Q: The target is a bacterial MoaD/ThiS family protein: MKVKVKFFATFRELFGGEAKEVELGSGSNIQDLLNLLCDSRQRRQEIFDRSGKLRPYIKILKNGRDIKFLEGVRIELEGEPIQFLGGIHAKLADGDMVAIFPPVGGG

The starting antibody Fv, numbered sequentially along each chain, is: VH: EVQLQESGPSLVKPSQTLSLTCSVTGDSISSGDLSWIRKFPGNKLEYMGYIFANGYTKYHPSLKSRISITRDTSKNQYYLQLNSVTTEDTATYYCASDIGEVWGAGTTVTVSS VL: DIVLTQSPATLSVTPGDSVSLSCRASQSVNNYFHWYQQKSHESPRLLIKYATTRESGIPSRFSGSGSGTDFTLSINSVETEDFGMYFCQQDHNLEVTFGGGTKLEIK

A model of the two together, with the target as the first chain:
Amino acid sequence: MKVKVKFFATFRELFGGEAKEVELGSGSNIQDLLNLLCDSRQRRQEIFDRSGKLRPYIKILKNGRDIKFLEGVRIELEGEPIQFLGGIHAKLADGDMVAIFPPVGGG
Amino acid sequence: EVQLQESGPSLVKPSQTLSLTCSVTGDSISSGDLSWIRKFPGNKLEYMGYIFANGYTKYHPSLKSRISITRDTSKNQYYLQLNSVTTEDTATYYCASDIGEVWGAGTTVTVSS
Amino acid sequence: DIVLTQSPATLSVTPGDSVSLSCRASQSVNNYFHWYQQKSHESPRLLIKYATTRESGIPSRFSGSGSGTDFTLSINSVETEDFGMYFCQQDHNLEVTFGGGTKLEIK
């Protein structure tokens, strides 16, 4: 499957441009995308902490929706509870758009 | 303190698979990567690849078809597998943390019939 | 690949001399650049990280300078335990590479 990634602010320079099309295996999630994108020490340090978790205050939107809120919301569909499916584990589909923003704040 | 130690065979025959273990003792690795590096006769260093704290691996392109780096976090061990070895794979093999704050002692592997 | 070219290949000095070892990158690596020492029968040891930052426990006679493409390791007043191999490394781009090394030997 193919997803389009947009980079903002300082991440444009970090990732070498404002947009990139990325090919992923079927069933891939946001973490899989980030791993593929962060193929240098500089990129890994900017995106992940030392334990391999997404650094706080990085903002990631999937099709315009912040993945953080997907993690924090328990979703029921058709009356059945479903697991929390969000955050860095949110699934991607062919044609998805992912926007990645650096931390906001004083600089 | 963190200590790294490589272990495995010192002699491997051509066409076989080289399998090495990096054992971590003392504290756990606190940095992001565990890397495998080898030194050839003649003091040339080659970065083979790494495994990141989240399990992602990246390999040197010349080795990509025959290398595998894995880990067992419950044993605090990391593994290197190199398939289809030739005499050109004769080297001293090291594991190292992140940017090389800690290196293992190294293990010399000879590939010979 | 980013090629790192170390010069000179061999440097013969008397203890007490001050020396500089050079490493040139074929393209910018910013400050994602490190220096290692390897004495005979020992593992490599990190000396300088991120071009200029001395690793804990490394004597103050070692210093690193440079950014981008031109990097220098300086040893002020060489001591007898300093003889051995010195390697530069970059980890800025997709592939980590080492320089060919400089041998520091007694005159």

A: All structures and outcomes here are computed predictions, not measurements.

Q: In CDR-H2, H:F52 rests against the target's R44, F48 and G52, and in CDR-L3, L:L94 lies against its D39. Does H:F52A with L:L94K make a weaker binder?

A: Yes, much weaker in the prediction, so the starting design stays. No reliable pose emerges. Alanine probably leaves a gap where the ring sat, though the lysine may also contribute.

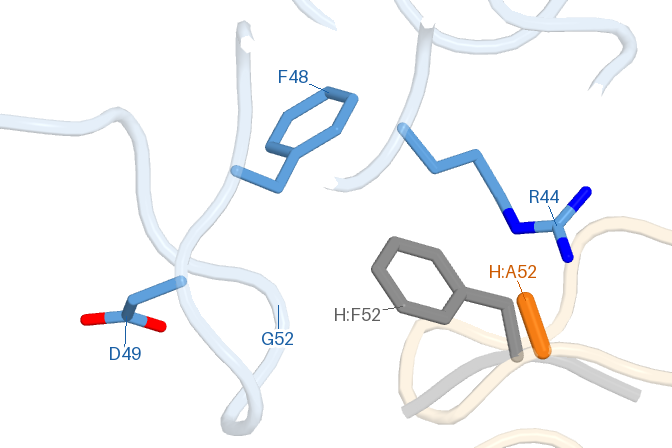
H:F52A near target R44, F48, D49 and G52, with the old side chain gray, the new one orange and target residues blue. Dashes in these pictures mark polar contacts in a single prediction; the description keeps to bonds found in a majority of the models.

Q: H:D98 in CDR-H3 has a backbone hydrogen bond with the target's R41. What follows from H:D98N with L:L94N, which replaces the leucine against D39?

A: Decline, as predicted, and neither mutation is kept. The placement becomes uncertain. Losing a negative charge near arginine could matter, as could losing leucine's nonpolar surface.

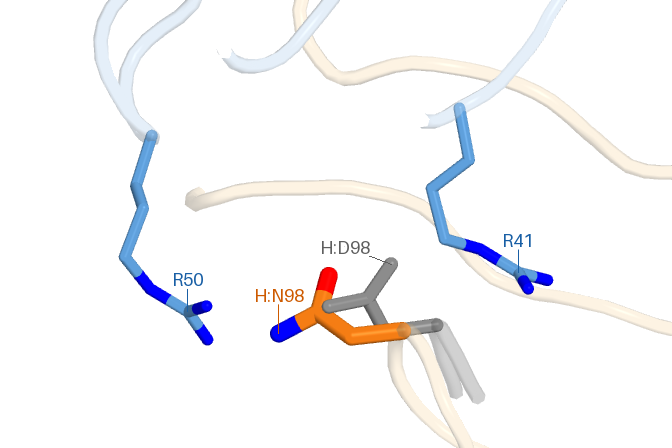
H:D98N with target R41 and R50.

Q: H:N54 in CDR-H2 hydrogen-bonds to the target's N35, and H:I99 in CDR-H3 leans on R41. What's the outcome of H:N54F with H:I99W?

A: A large predicted reduction, so both are dropped. There is no trustworthy pose to inspect. Phenylalanine cannot make asparagine's hydrogen bond, and either new ring might crowd the interface.

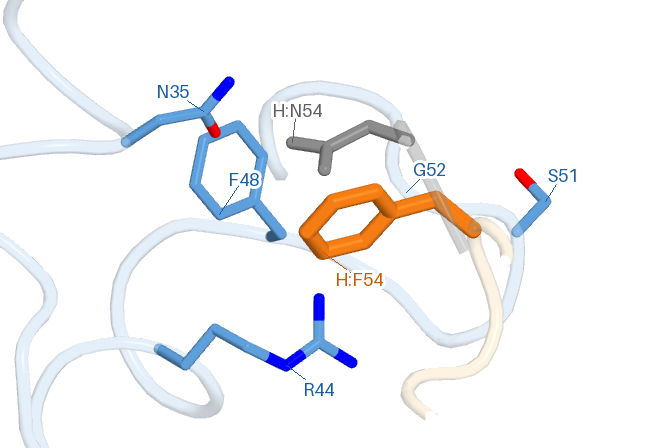
H:N54F with target N35, R44, F48, S51 and G52.

Q: How does H:D98Q with L:Y50T alter the interaction? The aspartate has that backbone bond with R41, while L:Y50 in CDR-L2 hydrogen-bonds to the target's Q45.

A: The predicted interaction is greatly diminished, and the starting design stands. The pose is unresolved. Glutamine removes a charge and threonine probably cannot reach Q45, but their effects cannot be separated.

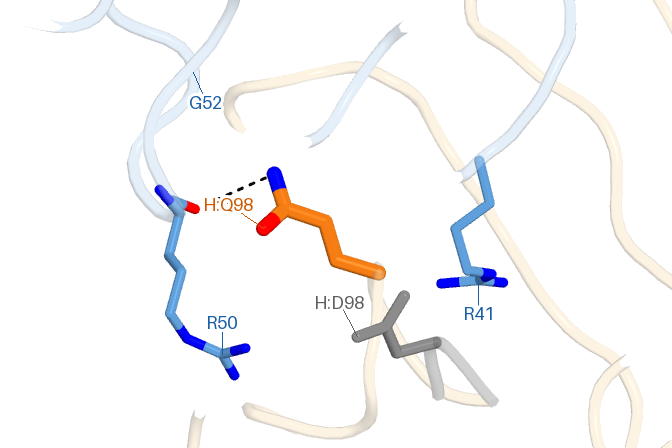
H:D98Q with target R41, R50 and G52.

Q: L:D91 in CDR-L3 sits against the target's R41 and forms a salt bridge with it. How does L:D91Y compare with the best design so far?

A: It probably underperforms by a wide margin and is set aside. No convincing complex is predicted. As this mutation comes alone, it suggests that R41 needs a compact acidic partner here, which a bulky, neutral ring cannot supply.

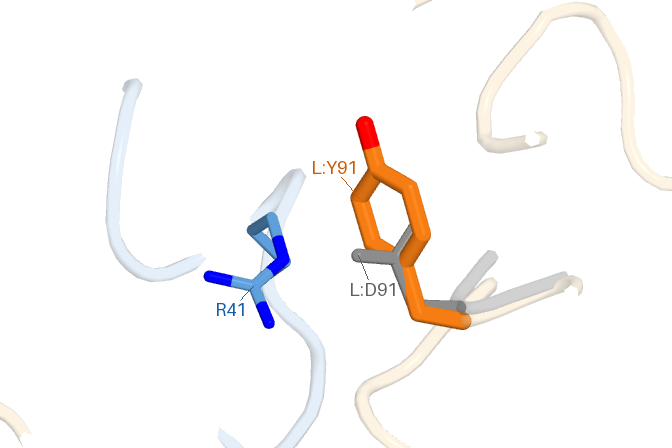
L:D91Y overlaid on the earlier design's pose, with target R41.

Q: H:D33 in CDR-H1 forms salt bridges with the target's R41 and R44. Does H:D33N weaken binding when paired with H:F52R, replacing the ring against R44, F48 and G52?

A: Yes, predicted binding is far weaker, and neither is retained. The binder finds no dependable placement. Removing an acid and adding an arginine beside target arginines plausibly creates repulsion, on top of losing the ring.

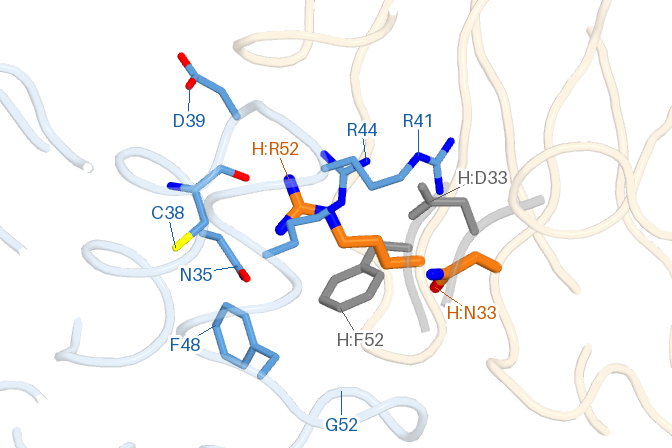
H:F52R and H:D33N overlaid on the earlier design's pose, with target residues including R41, R44, F48 and G52.

Q: What does H:D33Q alone do, replacing the aspartate that bridges R41 and R44?

A: Improvement, in the prediction, making this the best design so far. H:Q33 hydrogen-bonds to R44. H:D98 and H:I99 lose their contacts with R41, but L:Y32 now lies against that arginine, L:H92 bonds with it backbone to backbone, and L:L94 reaches S40. A shift toward the light chain may more than repay the lost salt bridges.

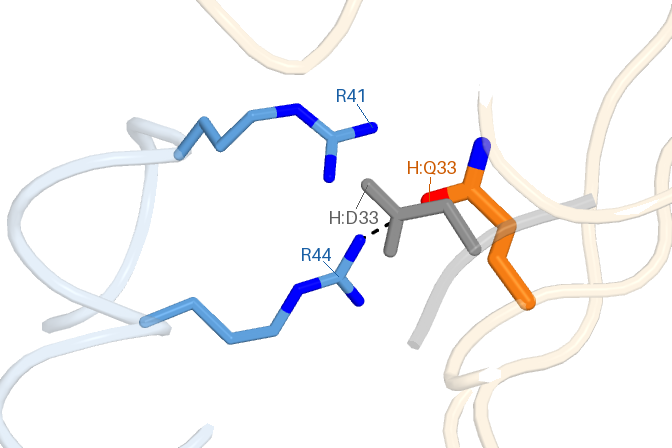
H:D33Q with target R41 and R44.

Q: H:N54 now touches the target's Q31 and G52 while hydrogen-bonding to N35. What's the outcome of H:N54Y?

A: A steep predicted reduction, so asparagine stays. The complex has no reliable pose. Together with the earlier phenylalanine candidate, this suggests a pocket suited to a small polar group and too tight for a ring.

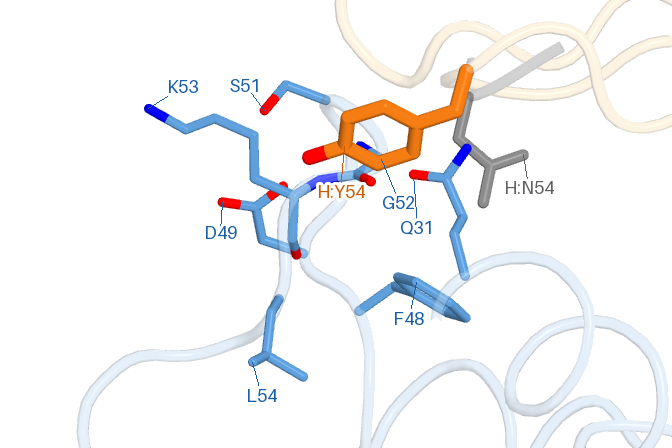
H:N54Y overlaid on the earlier design's pose, with target residues including Q31, F48, S51 and G52.

Q: H:S31 in CDR-H1 grazes the target's R50, and L:N93 in CDR-L3 just brushes D39 and S40. How does H:S31H with L:N93I alter the interaction?

A: It is sharply diminished in the prediction, and the pair is discarded. No clear pose remains. Such faint original contacts explain little, and this candidate cannot show which mutation is responsible.

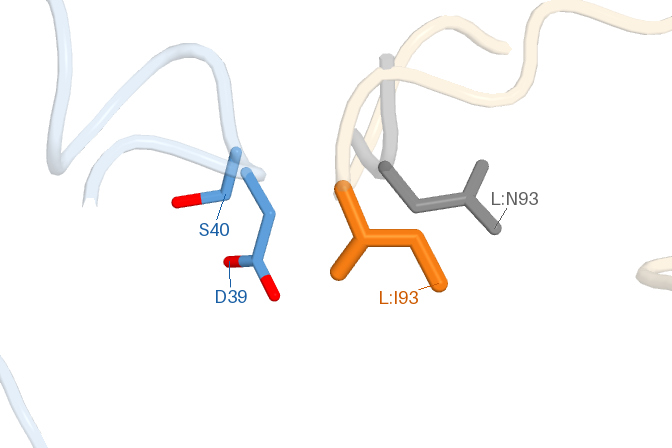
L:N93I overlaid on the earlier design's pose, with target D39 and S40.

Q: H:Q33 hydrogen-bonds to R44, and L:N93 is still skimming D39 and S40. How does H:Q33D with L:N93S compare with the best design so far?

A: It probably outperforms it, and both mutations carry forward. H:D33 regains its salt bridges with R41 and R44, while L:S93 remains only lightly in touch with D39 and S40. H:S31 settles against R50 and L:Y32 hydrogen-bonds to Q45, though H:Y50 no longer rests on R44. Since glutamine earlier beat aspartate, the preference at H:33 may depend on L:93, or the serine may supply the gain.

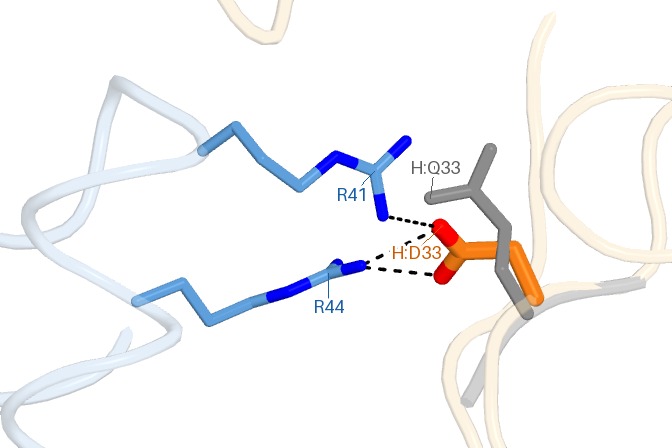
H:Q33D with target R41 and R44.

Q: With H:S31 against R50 and H:D33 bridging R41 and R44, does H:S31H with H:D33Q make a weaker binder?

A: Yes, far weaker by prediction, so neither is adopted. The placement is again uncertain. H:D33Q helped on its own earlier, whereas both candidates with H:S31H fare badly. Histidine may be too large beside R50, although it is never tested alone.

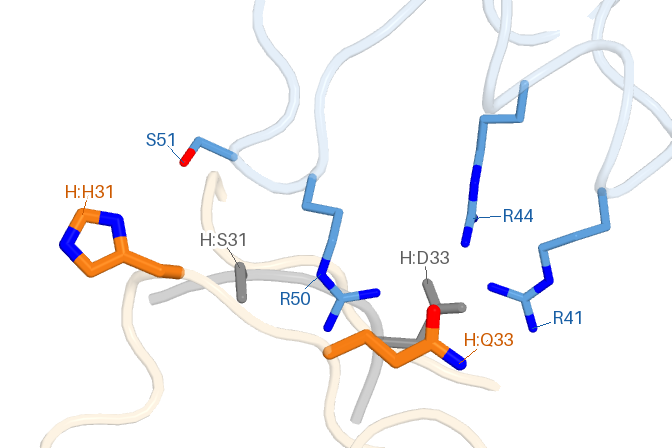
H:S31H and H:D33Q overlaid on the earlier design's pose, with target R41, R44, R50 and S51.

Q: L:S93 lightly touches D39 and S40, and L:V96, also in CDR-L3, has no consistent target contact. What comes of L:S93I with L:V96S?

A: Improvement is the prediction, and this becomes the best design so far. L:I93 only grazes D39, and L:S96 makes no lasting contact. The contacts do not explain the gain; either mutation might adjust the loop's shape. Isoleucine at L:93 is evidently tolerated here, adding to the suspicion of H:S31H.

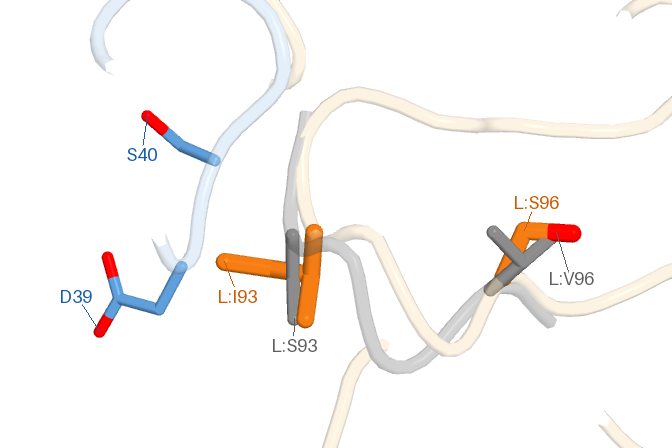
L:S93I and L:V96S with target D39 and S40.

Q: Neither L:F33 in CDR-L1 nor L:S96 holds a contact with the target. What's the outcome of L:F33L with L:S96A?

A: A large predicted reduction, and both are left out. Neither new residue engages the target. Elsewhere, L:D91 comes to rest against R41, but H:S31 loses a hydrogen bond to R50. The effect is presumably indirect, perhaps through altered support for the light-chain loops.

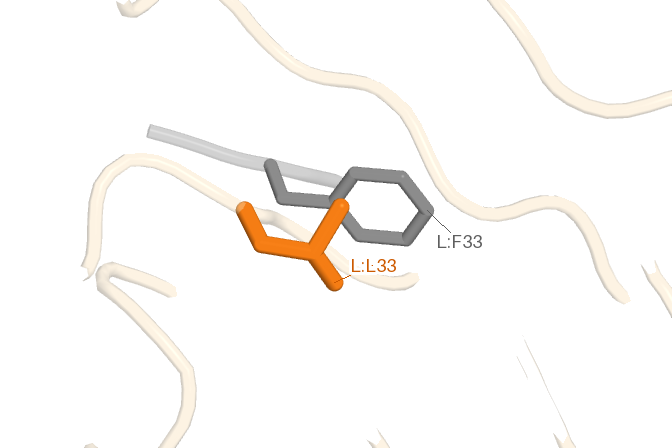
L:F33L, with no target residue near enough to draw.

Q: H:S30 in CDR-H1 makes glancing contact with the target's R50 and S51. How does H:S30F alter the interaction?

A: The predicted interaction is diminished, so serine stays. Phenylalanine finds no stable contact with the target. It probably leaves a nonpolar ring exposed at a polar edge with nothing gained in return.

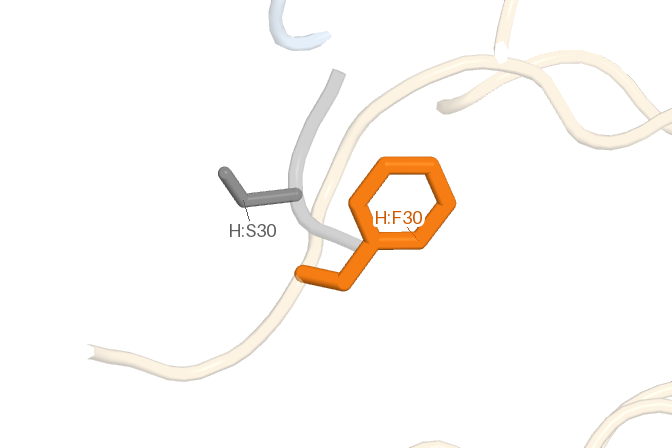
H:S30F, with no target residue near enough to draw.

Q: H:F52 lies against R44, F48 and G52, while L:Y32 in CDR-L1 rests on R41 and Q42 and hydrogen-bonds to Q45. How does H:F52T with L:Y32S compare with the best design so far?

A: It probably underperforms badly and is not kept. The prediction settles on no credible pose. Both mutations swap a broad ring for a short side chain, likely stripping contact surface from both chains, though their shares are unknown.

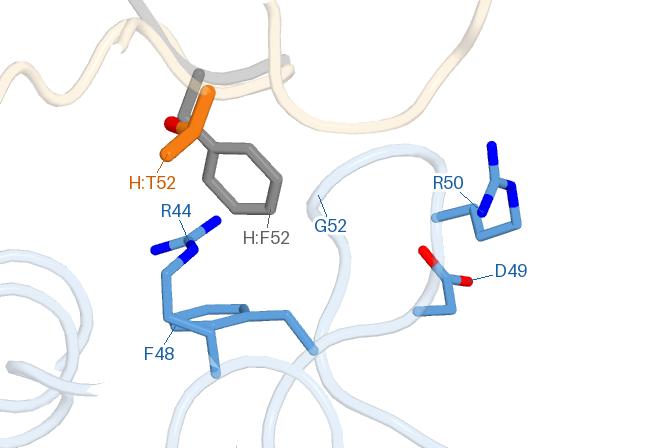
H:F52T with target R44, F48, D49, R50 and G52.

Q: Which design is best overall?

A: The candidate from L:S93I with L:V96S, which differs from the start only by L:N93I and L:V96S. It is predicted to bind far better than the start, with a confidently modelled interface.

Its sequence is: VH: EVQLQESGPSLVKPSQTLSLTCSVTGDSISSGDLSWIRKFPGNKLEYMGYIFANGYTKYHPSLKSRISITRDTSKNQYYLQLNSVTTEDTATYYCASDIGEVWGAGTTVTVSS VL: DIVLTQSPATLSVTPGDSVSLSCRASQSVNNYFHWYQQKSHESPRLLIKYATTRESGIPSRFSGSGSGTDFTLSINSVETEDFGMYFCQQDHILESTFGGGTKLEIK

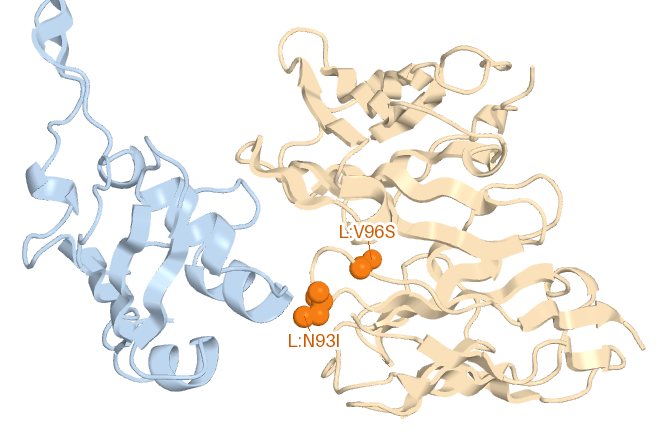
The whole final complex, with the target pale blue, the binder pale orange and side chains that differ from the start as orange spheres.

Q: What does this target want from a binder?

A: The predictions favor acidic partners for its arginines, R41 and R44 on a helix and R50 on a loop. In the best design, L:D91 pairs with R41, H:D33 with R41 and R44, and H:D98 with R41 and R50. The evidence is most direct for L:D91, while H:33 can also take glutamine in some settings.

They also favor keeping the aromatic rings of H:F52, against R44, F48 and G52, and L:Y32, along R41, Q42 and Q45, though these were only changed alongside other mutations. Small polar residues suit H:54, which bonds to N35, and H:30 and H:31 near R50. In CDR-L3, L:L94 covers D39, S40, R41 and R44, backbone bonds from L:H92 and L:L94 hold R41 and D39, and L:I93 with L:S96 is favored as a pair.

The predictions argue against bulky rings at H:30, H:54, L:91 and probably H:31. Less directly, they discourage adding positive charge near the arginines, shrinking the interface aromatics, or assuming that residues away from the target are free to change.